Engineer: The target is a cupin domain-containing protein from Haloarcula: MNVVADDSFEEVEVEPGVYLAQLAGGEEMSIQHLRMEPDALIPEHSHHHEQVGFVYQGEQTFVLEDGEAVTVGPGGSYQLASHEVHEVENRGDEELLAVDIFSPPRTNPDWME

The starting design is an antibody Fv: VH: EVKLEESGGGLVQPGGSMKLSCAASGFSVRFNEMDWVRQSPEKGLEWVAEIMSVYFFSAIHYAESVKGRFTVSRDDSKSSVYLQMNSLRAEDTGIYYCSGNSFEYWGQGTLVTVSA VL: QVVLTQSPGIMSASPGEKVTITCSASSSVSYMYWFQQKPGTSPKLWIYSTSNLASGVPARFRGSGSGTSYSLTISRMEAEDAATYYCQQYGADSVTFGGGTKLEIK

Co-folded model of the target and the binder:
Amino acid sequence: MNVVADDSFEEVEVEPGVYLAQLAGGEEMSIQHLRMEPDALIPEHSHHHEQVGFVYQGEQTFVLEDGEAVTVGPGGSYQLASHEVHEVENRGDEELLAVDIFSPPRTNPDWME
Amino acid sequence: EVKLEESGGGLVQPGGSMKLSCAASGFSVRFNEMDWVRQSPEKGLEWVAEIMSVYFFSAIHYAESVKGRFTVSRDDSKSSVYLQMNSLRAEDTGIYYCSGNSFEYWGQGTLVTVSA
Amino acid sequence: QVVLTQSPGIMSASPGEKVTITCSASSSVSYMYWFQQKPGTSPKLWIYSTSNLASGVPARFRGSGSGTSYSLTISRMEAEDAATYYCQQYGADSVTFGGGTKLEIK
């Protein structure tokens, strides 16, 4: 059993107004916290990991490869397939808070042993 | 159009050092996983190292066979990834590929020969 | 570390034959990836996440499997399918490839 307490995880600003934190992880999956300020953007990208997520505050807008935009609010969940191209934006007026779960897991950085 | 171009290969003696470069265009090395994979007739394809995107905290992992001897690095401003190879051995001989975005993109490879 | 064992190491098939290449994992894996490589060229991602064909891959190709047993199947061999095929999987902090299967046209 592994625990990452609310007051023990460290945020890293990966883009202007985008903060990620590594949370608990195991052999098959890991969980990451996402915080985005209003108007923040995660540029278009993809990865081999399947991703599922849950929004608990604010709104998360996905822009897909074909230009379709999909917005998920509090209590909403989403799935991104392996290699699915996506961009993420906070188009709302309040801070976006979400958790993302990856399989295979995102490995902890060496400094987080 | 995506392009990856490896350089820096050549002949080196056992125990020597060599640095490989991979220049990328048409996609971001900051936002995408980058990998080094080598190939030899004896072993086929062998993963060497990865540097993850910033969304994975730029985490770096190595194959056991190269850990402690090889170092991967990334320069976002030059759209480039590097492989510093130290304490080279005969079994490190092969074609070294740079690969991007979870193996969706591949360069042409650069030959590394470790021989006396 | 997960070891991937491909079988057979080399095989020949006539045009129109069904081809099956297998990849066995030393422990359970969630997804398998396949690469095609022709002599003098770089590998190409062929099948991702076990069963999805990469862009431009002919519909005669199929990926399947779960746990420790995975396969790449060609429903009807074509001359252009002669190549070496590698399986690959992701671990948490590692990547492994199979030893390859060389497929030749008769």
């Amino acid at each position: 059993m592994n625990v990452v307490a609310d007051d023990s995880f460290e945020e890293v600003e990966v883009e202007p107004g985008v903060y990620l934190a590594q949370l608990a992880g195991g052999e098959e999956m890991s969980i990451q916290h996402l915080r985005m300020e209003p108007d923040a953007l995660i540029p278009e990208h993809s990865h081999h990991h399947e991703q599922v997520g849950f929004v608990y505050q604010g709104e998360q807008t996905f822009v897909l490869e074909d230009g379709e935009a999909v917005t998920v609010g509090p209590g909403g969940s989403y799935q991104l397939a392996s290699h699915e191209v996506h961009e993420v934006e906070n188009r709302g007026d309040e801070e976006l808070l979400a958790v993302d779960i990856f399989s295979p897991p995102r490995t902890n950085p060496d400094w987080m042993e | 159009e995506v392009k990856l171009e490896e350089s820096g290969g050549g002949l080196v003696q056992p125990g020597g050092s060599m640095k490989l470069s991979c220049a990328a265009s048409g996609f971001s090395v900051r936002f995408n996983e980058m990998d080094w994979v080598r190939q030899s007739p004896e072993k086929g394809l062998e993963w060497v190292a990865e540097i993850m995107s910033v969304y994975f905290f730029s985490a770096i992992h190595y194959a056991e066979s190269v850990k402690g001897r090889f170092t991967v690095s990334r320069d976002d401003s030059k759209s480039s990834v590097y492989l510093q190879m130290n304490s080279l051995r005969a079994e490190d001989t092969g074609i070294y590929y740079c690969s991007g975005n979870s193996f969706e993109y591949w360069g042409q490879g650069t030959l590394v020969t470790v021989s006396a | 570390q997960v070891v991937l064992t491909q079988s057979p190491g080399i095989m020949s098939a006539s045009p129109g034959e069904k081809v099956t290449i297998t990849c066995s994992a030393s422990s359970s894996v969630s997804y398998m990836y396949w690469f095609q490589q022709k002599p003098g060229t770089s590998p190409k991602l062929w099948i991702y996440s076990t069963s999805n064909l990469a862009s431009g891959v002919p519909a005669r190709f199929r990926g399947s499997g779960s746990g420790t047993s995975y396969s790449l199947t060609i429903s009807r061999m074509e001359a252009e399918d002669a190549a070496t095929y590698y399986c690959q999987q992701y671990g948490a902090d590692s990547v492994t490839f199979g030893g390859g299967t060389k497929l030749e046209i008769k």

How does it sit?

Analyst: Every structure here is modelled, and every verdict on binding is computed rather than measured. H: and L: mark the antibody's heavy and light chains, each numbered sequentially; target residues have no prefix.

In CDR-H2, H:Tyr55 lies against Val14, Glu15, Leu20, Ile42 and His45. H:Phe56 meets His47, His49 and Arg106, while H:Phe57 covers Val12, Leu20 through Gln22, and Pro109. CDR-H3 and the light chain gather around Ser46, His48, Ser82 and His83.

Engineer: What about H:S102D in CDR-H3 with L:Y90W in CDR-L3? Both original residues rest against His48.

Analyst: Predicted affinity is essentially unchanged, so the parent, our best design so far, stays. The aspartate hydrogen-bonds to His48's side chain and backbone, and the tryptophan spans His48 and His83, while H:Tyr55 loses its packing against Glu15. The cost of burying a charge may offset the new bonds.

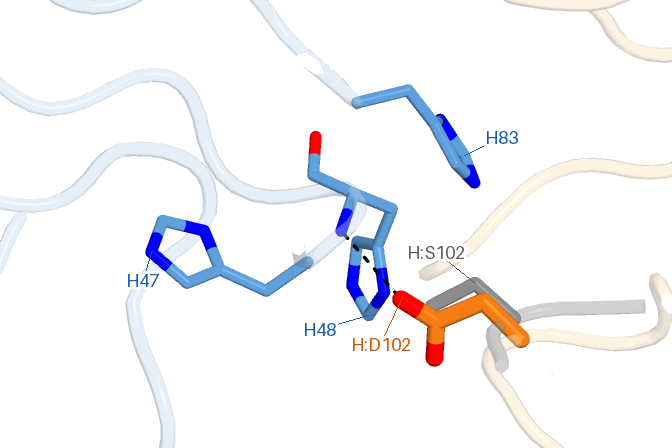
H:S102D near His47, His48 and His83, with the old side chain gray, the new one orange and target residues blue. In every panel, a dashed line is a polar contact in that particular model; the description keeps to bonds found in a majority of the models.

Engineer: And H:S102H alone, replacing that same serine beside His48?

Analyst: It is expected neither to help nor to hurt, and is not kept. The histidine hydrogen-bonds to Ser46 and His83 and touches His47, but leaves His48. It seems to exchange one set of contacts for another of similar value.

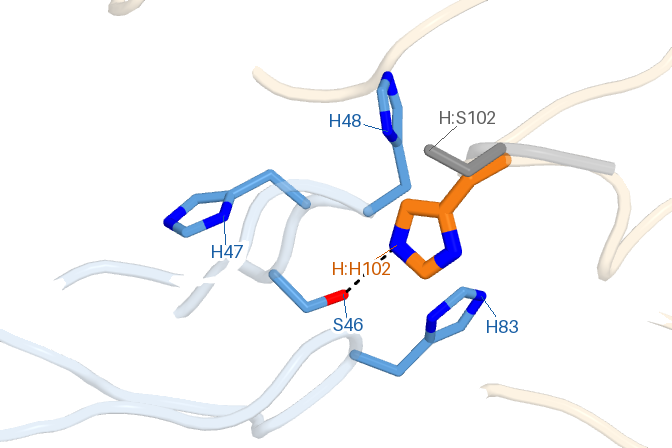
H:S102H with Ser46, His47, His48 and His83.

Engineer: H:Y55E replaces the tyrosine in the Val14, Leu20 and Ile42 patch, which hydrogen-bonds to Glu15 and, through its backbone, to Gln32 and Arg106. What happens?

Analyst: The variant is about as good a predicted binder as the parent, which stays. Glutamate keeps Leu20, His45 and the backbone bond to Gln32, gives up the rest, and hydrogen-bonds to His45. That bond may compensate for lost ring contacts.

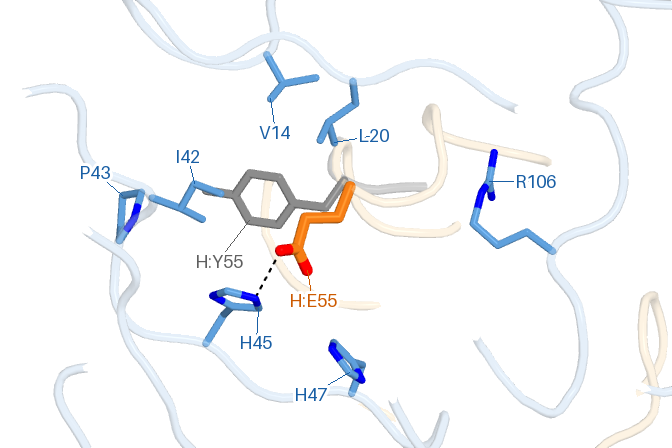
H:Y55E amid Val14, Leu20, Ile42, His45 and Arg106.

Engineer: How about H:M52Q in CDR-H2 with L:A92Q in CDR-L3? The methionine grazes His49, and the alanine sits against Pro105.

Analyst: Predicted binding holds steady, and neither is retained. H:Gln52 reaches Arg106, while L:Gln92 still lies against Pro105. Neither amide finds a hydrogen bond to the target, which may be why they add little.

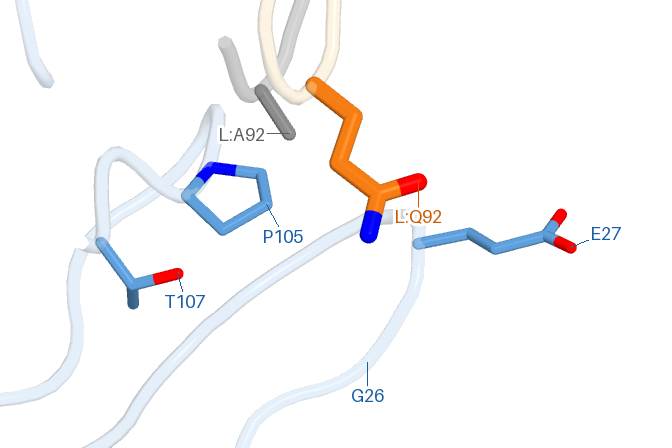
L:A92Q near Gly26, Glu27, Pro105 and Thr107.

Engineer: Take H:N32Y in CDR-H1 with L:Y31I in CDR-L1. The asparagine has no consistent target contact, and the tyrosine hydrogen-bonds to Glu50.

Analyst: Predicted affinity increases, making this the new parent. H:Tyr32 settles against His45, L:Ile31 makes no lasting contact, and H:Phe31 leaves Glu15. Covering His45 with a larger side chain plausibly helps, but the mutations cannot be credited separately.

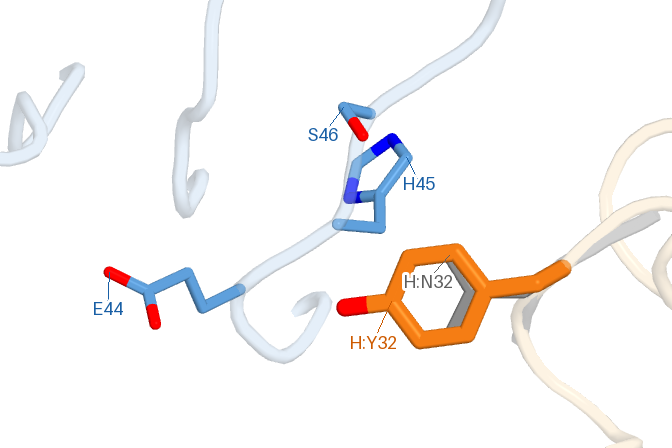
H:N32Y beside Glu44, His45 and Ser46.

Engineer: In CDR-L3, L:Tyr90 leans on His48 and L:Asp93 brushes Thr107. What do L:Y90R and L:D93I do?

Analyst: They are predicted to weaken binding greatly and are dropped. The arginine still touches His48, and both it and H:Ser102 now hydrogen-bond to it; the isoleucine has no stable partner. Those bonds may be poor substitutes for an aromatic ring, though losing the aspartate could also matter.

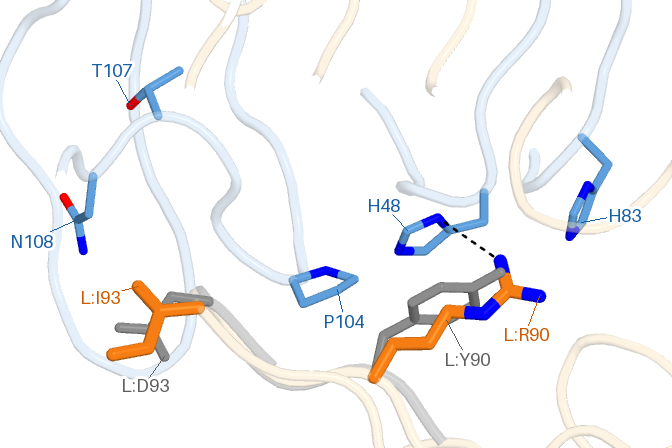
L:Y90R and L:D93I with His48, His83, Pro104 and Thr107.

Engineer: What about H:Y55H with L:Y90N, replacing the tyrosine in the Leu20 patch and the one against His48?

Analyst: That is a far poorer predicted binder, so the parent stands. H:His55 keeps Val14, Leu20 and Ile42 but loses Glu15 and His45. L:Asn90 still touches His48. Since glutamate is tolerated at H:55, I suspect the missing ring at L:90, although the histidine could contribute.

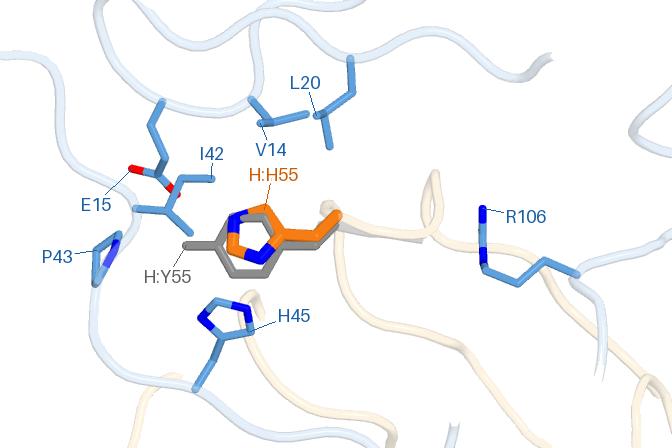
H:Y55H among Val14, Glu15, Leu20, Ile42 and His45.

Engineer: H:F56Y adds a hydroxyl to the ring that lies against His47 and His49 in this parent. How does it fare?

Analyst: Predicted affinity decreases sharply, and phenylalanine stays. The tyrosine contacts Arg106 instead of the histidines. My inference is that this site accommodates the extra polar group poorly.

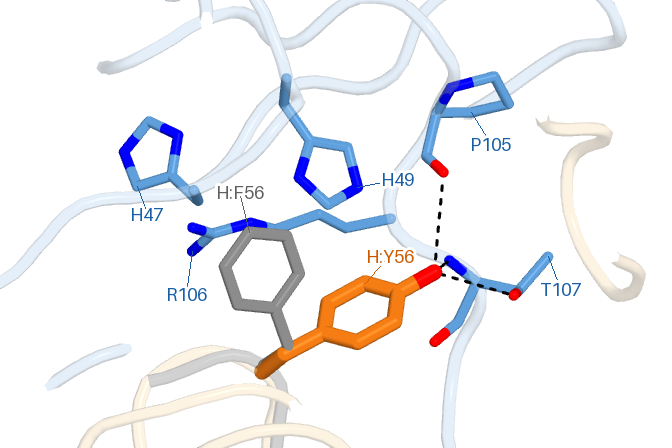
H:F56Y near His47, His49 and Arg106.

Engineer: And H:F31N in CDR-H1, where the phenylalanine now rests on Pro43?

Analyst: It is computed to be favorable and joins the parent. The asparagine only skims Glu15, Pro43 and His45, but neighboring H:Tyr32 gains a hydrogen bond to Glu44's backbone, and L:Asp93 meets Thr107. A smaller, polar residue may let the loop seat better.

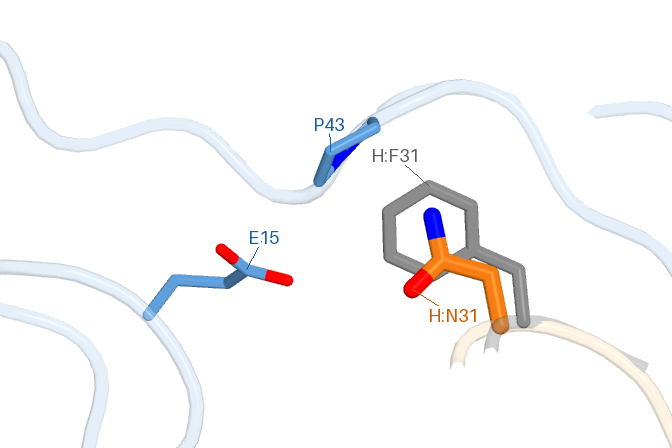
H:F31N with Glu15 and Pro43.

Engineer: Suppose H:S53D accompanies H:F56Y in CDR-H2. The serine has no regular target contact; the phenylalanine touches His47, His49 and Arg106.

Analyst: The pair is expected to hurt badly and is discarded. The aspartate only grazes Arg106, forming no salt bridge, and the tyrosine keeps Arg106 but loses the histidines. H:F56Y could account for this, given its effect alone.

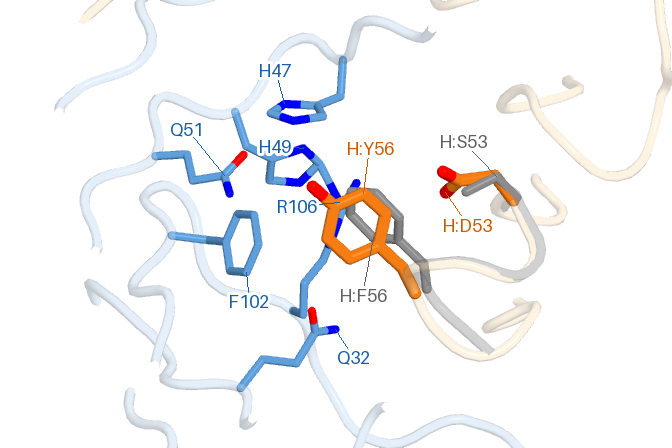
H:F56Y and H:S53D near His47, His49, Phe102 and Arg106.

Engineer: What of H:M52G with H:N101E? The methionine has marginal contact with His49, and the CDR-H3 asparagine hydrogen-bonds to Ser46.

Analyst: Together they are predicted to weaken binding, so neither is kept. Glutamate preserves the Ser46 bond, glycine has no lasting contact, and H:Glu33 and H:His61 gain contacts with His48 and Thr107. These contacts don't explain the decline. Glycine might loosen CDR-H2, or the added charge might disagree with this acidic target.

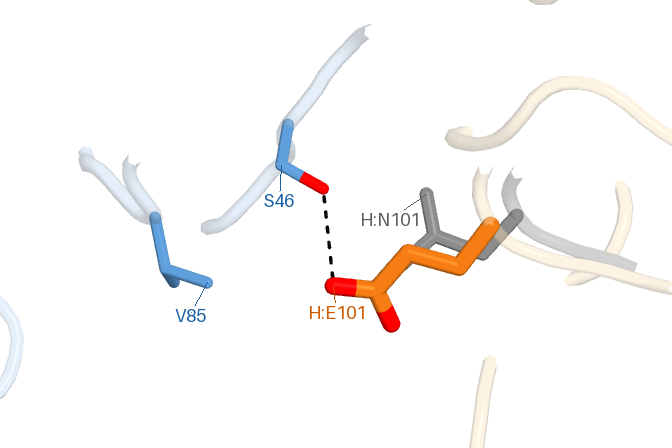
H:N101E with Ser46 and Val85.

Engineer: And H:F56Y with H:N101E, changing the ring against His47, His49 and Arg106 along with Ser46's partner?

Analyst: This is computed to be strongly unfavorable, and the parent remains. Yet the tyrosine keeps those contacts, adds Phe102, and hydrogen-bonds to His47 and, through its backbone, Arg106. Glutamate still bonds to Ser46. The richer contacts don't account for the loss; burying the hydroxyl may cost more than it returns.

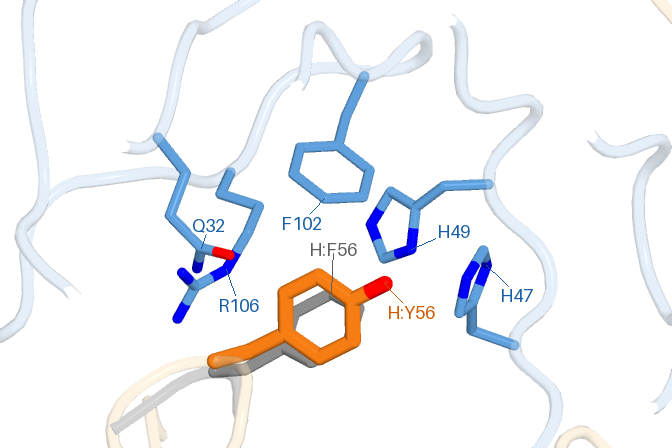
H:F56Y amid Gln32, His47, His49, Phe102 and Arg106.

Engineer: In CDR-L1, neither L:Ser30 nor L:Met32 reliably reaches the target. What follows from L:S30F with L:M32I?

Analyst: Predicted affinity hardly moves, and both are left behind. The phenylalanine meets Glu28, while the isoleucine stays out of the interface. L:Tyr33 gains a bond to His48's backbone, and L:Asp93 loses Thr107. A ring against a charged residue at the rim probably offers little.

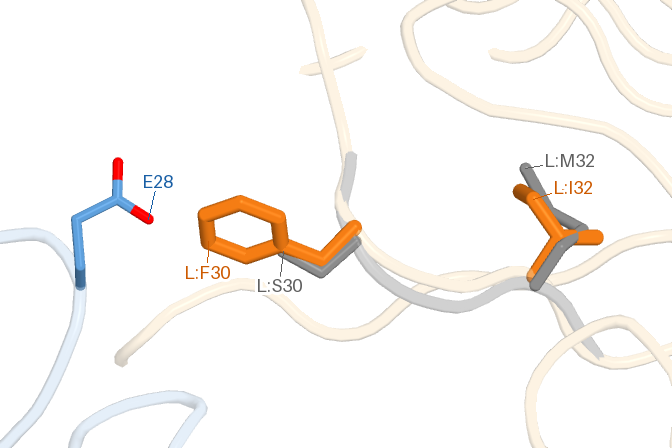
L:S30F and L:M32I with Glu28.

Engineer: How does H:F56Y do alone in the current parent, where phenylalanine contacts His47, His49 and Arg106?

Analyst: It makes a poorer predicted binder and is not adopted. The tyrosine retains those neighbors and adds Phe102, but forms no hydrogen bond to the target, and L:Asp93 loses Thr107. Because the penalty appears whether or not the ring keeps the histidines, the hydroxyl itself is the likely problem.

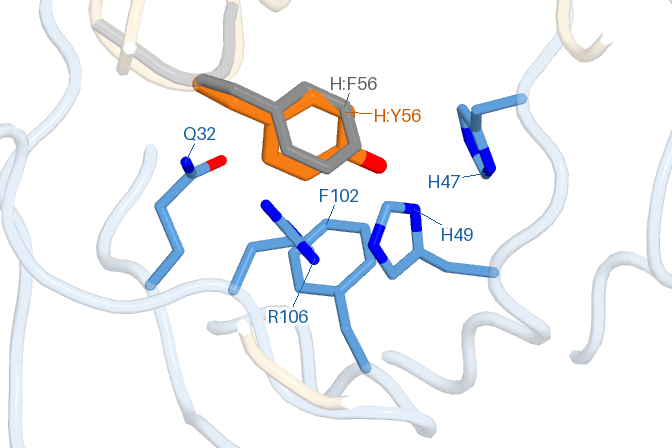
H:F56Y with Gln32, His47, His49, Phe102 and Arg106.

Engineer: Consider H:Y32R with H:M52T. The tyrosine lies against His45 and bonds to Glu44's backbone; the methionine just reaches His49.

Analyst: They are predicted to strengthen binding, and both enter the parent. Arginine keeps His45 without the Glu44 bond, threonine lightly touches Arg106, and H:Glu104 gains packing against His83. A positive charge may suit the acidic surroundings, or threonine may support CDR-H2 better. Their shares are unresolved.

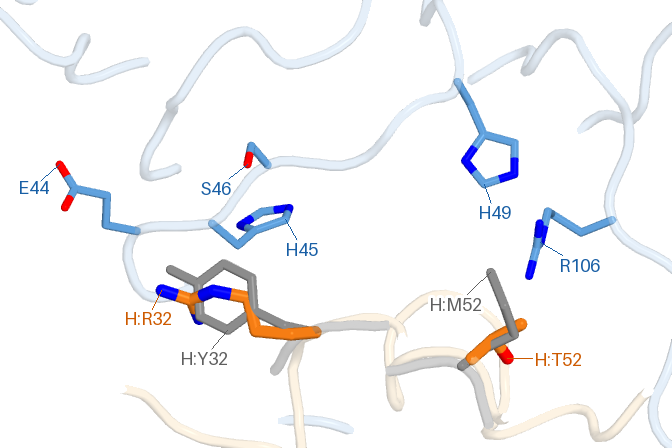
H:Y32R and H:M52T near Glu44, His45, His49 and Arg106.

Engineer: What about L:Y48L with L:Y90E? The framework tyrosine contacts His83, and the CDR-L3 tyrosine contacts His48.

Analyst: Predicted affinity decreases, so the parent stays. Both replacements keep their partners, and H:Ser102 gains a hydrogen bond to His48, but the bonds from H:Glu33 to His48 and L:Tyr33 to His83 disappear. The rings may help organize this histidine-rich patch, though either mutation could be responsible.

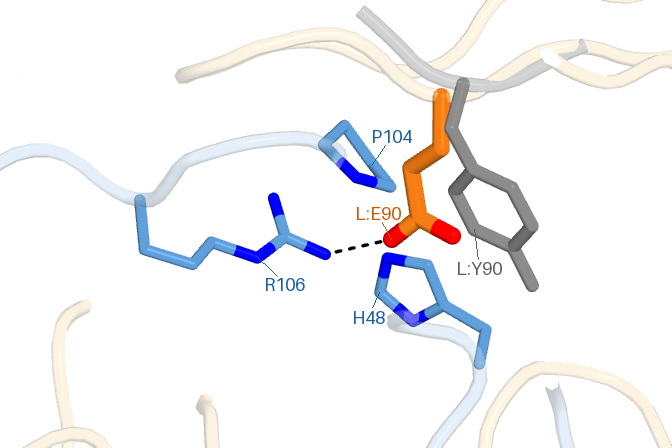
L:Y90E beside His48, Pro104 and Arg106.

Engineer: Which design comes out best overall?

Analyst: The one carrying H:F31N, H:N32R, H:M52T and L:Y31I relative to the start. It is a far better predicted binder, with a confidently modelled interface: VH: EVKLEESGGGLVQPGGSMKLSCAASGFSVRNREMDWVRQSPEKGLEWVAEITSVYFFSAIHYAESVKGRFTVSRDDSKSSVYLQMNSLRAEDTGIYYCSGNSFEYWGQGTLVTVSA VL: QVVLTQSPGIMSASPGEKVTITCSASSSVSIMYWFQQKPGTSPKLWIYSTSNLASGVPARFRGSGSGTSYSLTISRMEAEDAATYYCQQYGADSVTFGGGTKLEIK

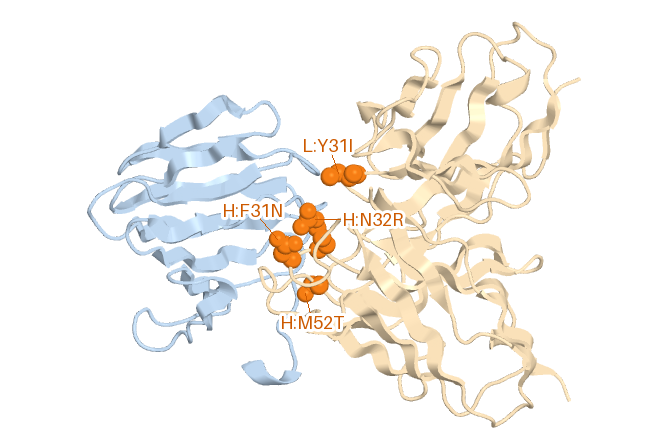
The final complex, with the target pale blue, the binder pale orange and side chains that differ from the start as orange spheres.

Engineer: So what does this target want from a binder?

Analyst: The predictions favor an aromatic CDR-H2, with phenylalanine at H:56 against His47, His49, Phe102 and Arg106. H:Phe57 covers the Val12, Leu20 and Pro109 surface, though it is never varied. H:Tyr55 fills the neighboring patch, where glutamate is also tolerated.

In CDR-H1 they favor asparagine over phenylalanine at H:31, and probably a long side chain at H:32 against His45. Threonine at H:52 and isoleucine at L:31 belong to favorable pairs, without individual proof.

Polar partners complete the modelled interface. H:Arg30 and H:Glu50 form salt bridges with Glu15 and Arg106. H:Asn101 hydrogen-bonds to Ser46, H:Glu33 to His48, and H:Glu104, L:Tyr33 and L:Ser49 to the Ser82–His83 loop. Beside His48, H:102 tolerates substitution, while L:90 seems to need an aromatic ring.

The predictions argue most clearly against tyrosine at H:56. They also disfavor variants with arginine, asparagine or glutamate at L:90, or glutamate at H:101, although those always come with another mutation. Extra hydrogen bonds alone are no reason to expect tighter binding here.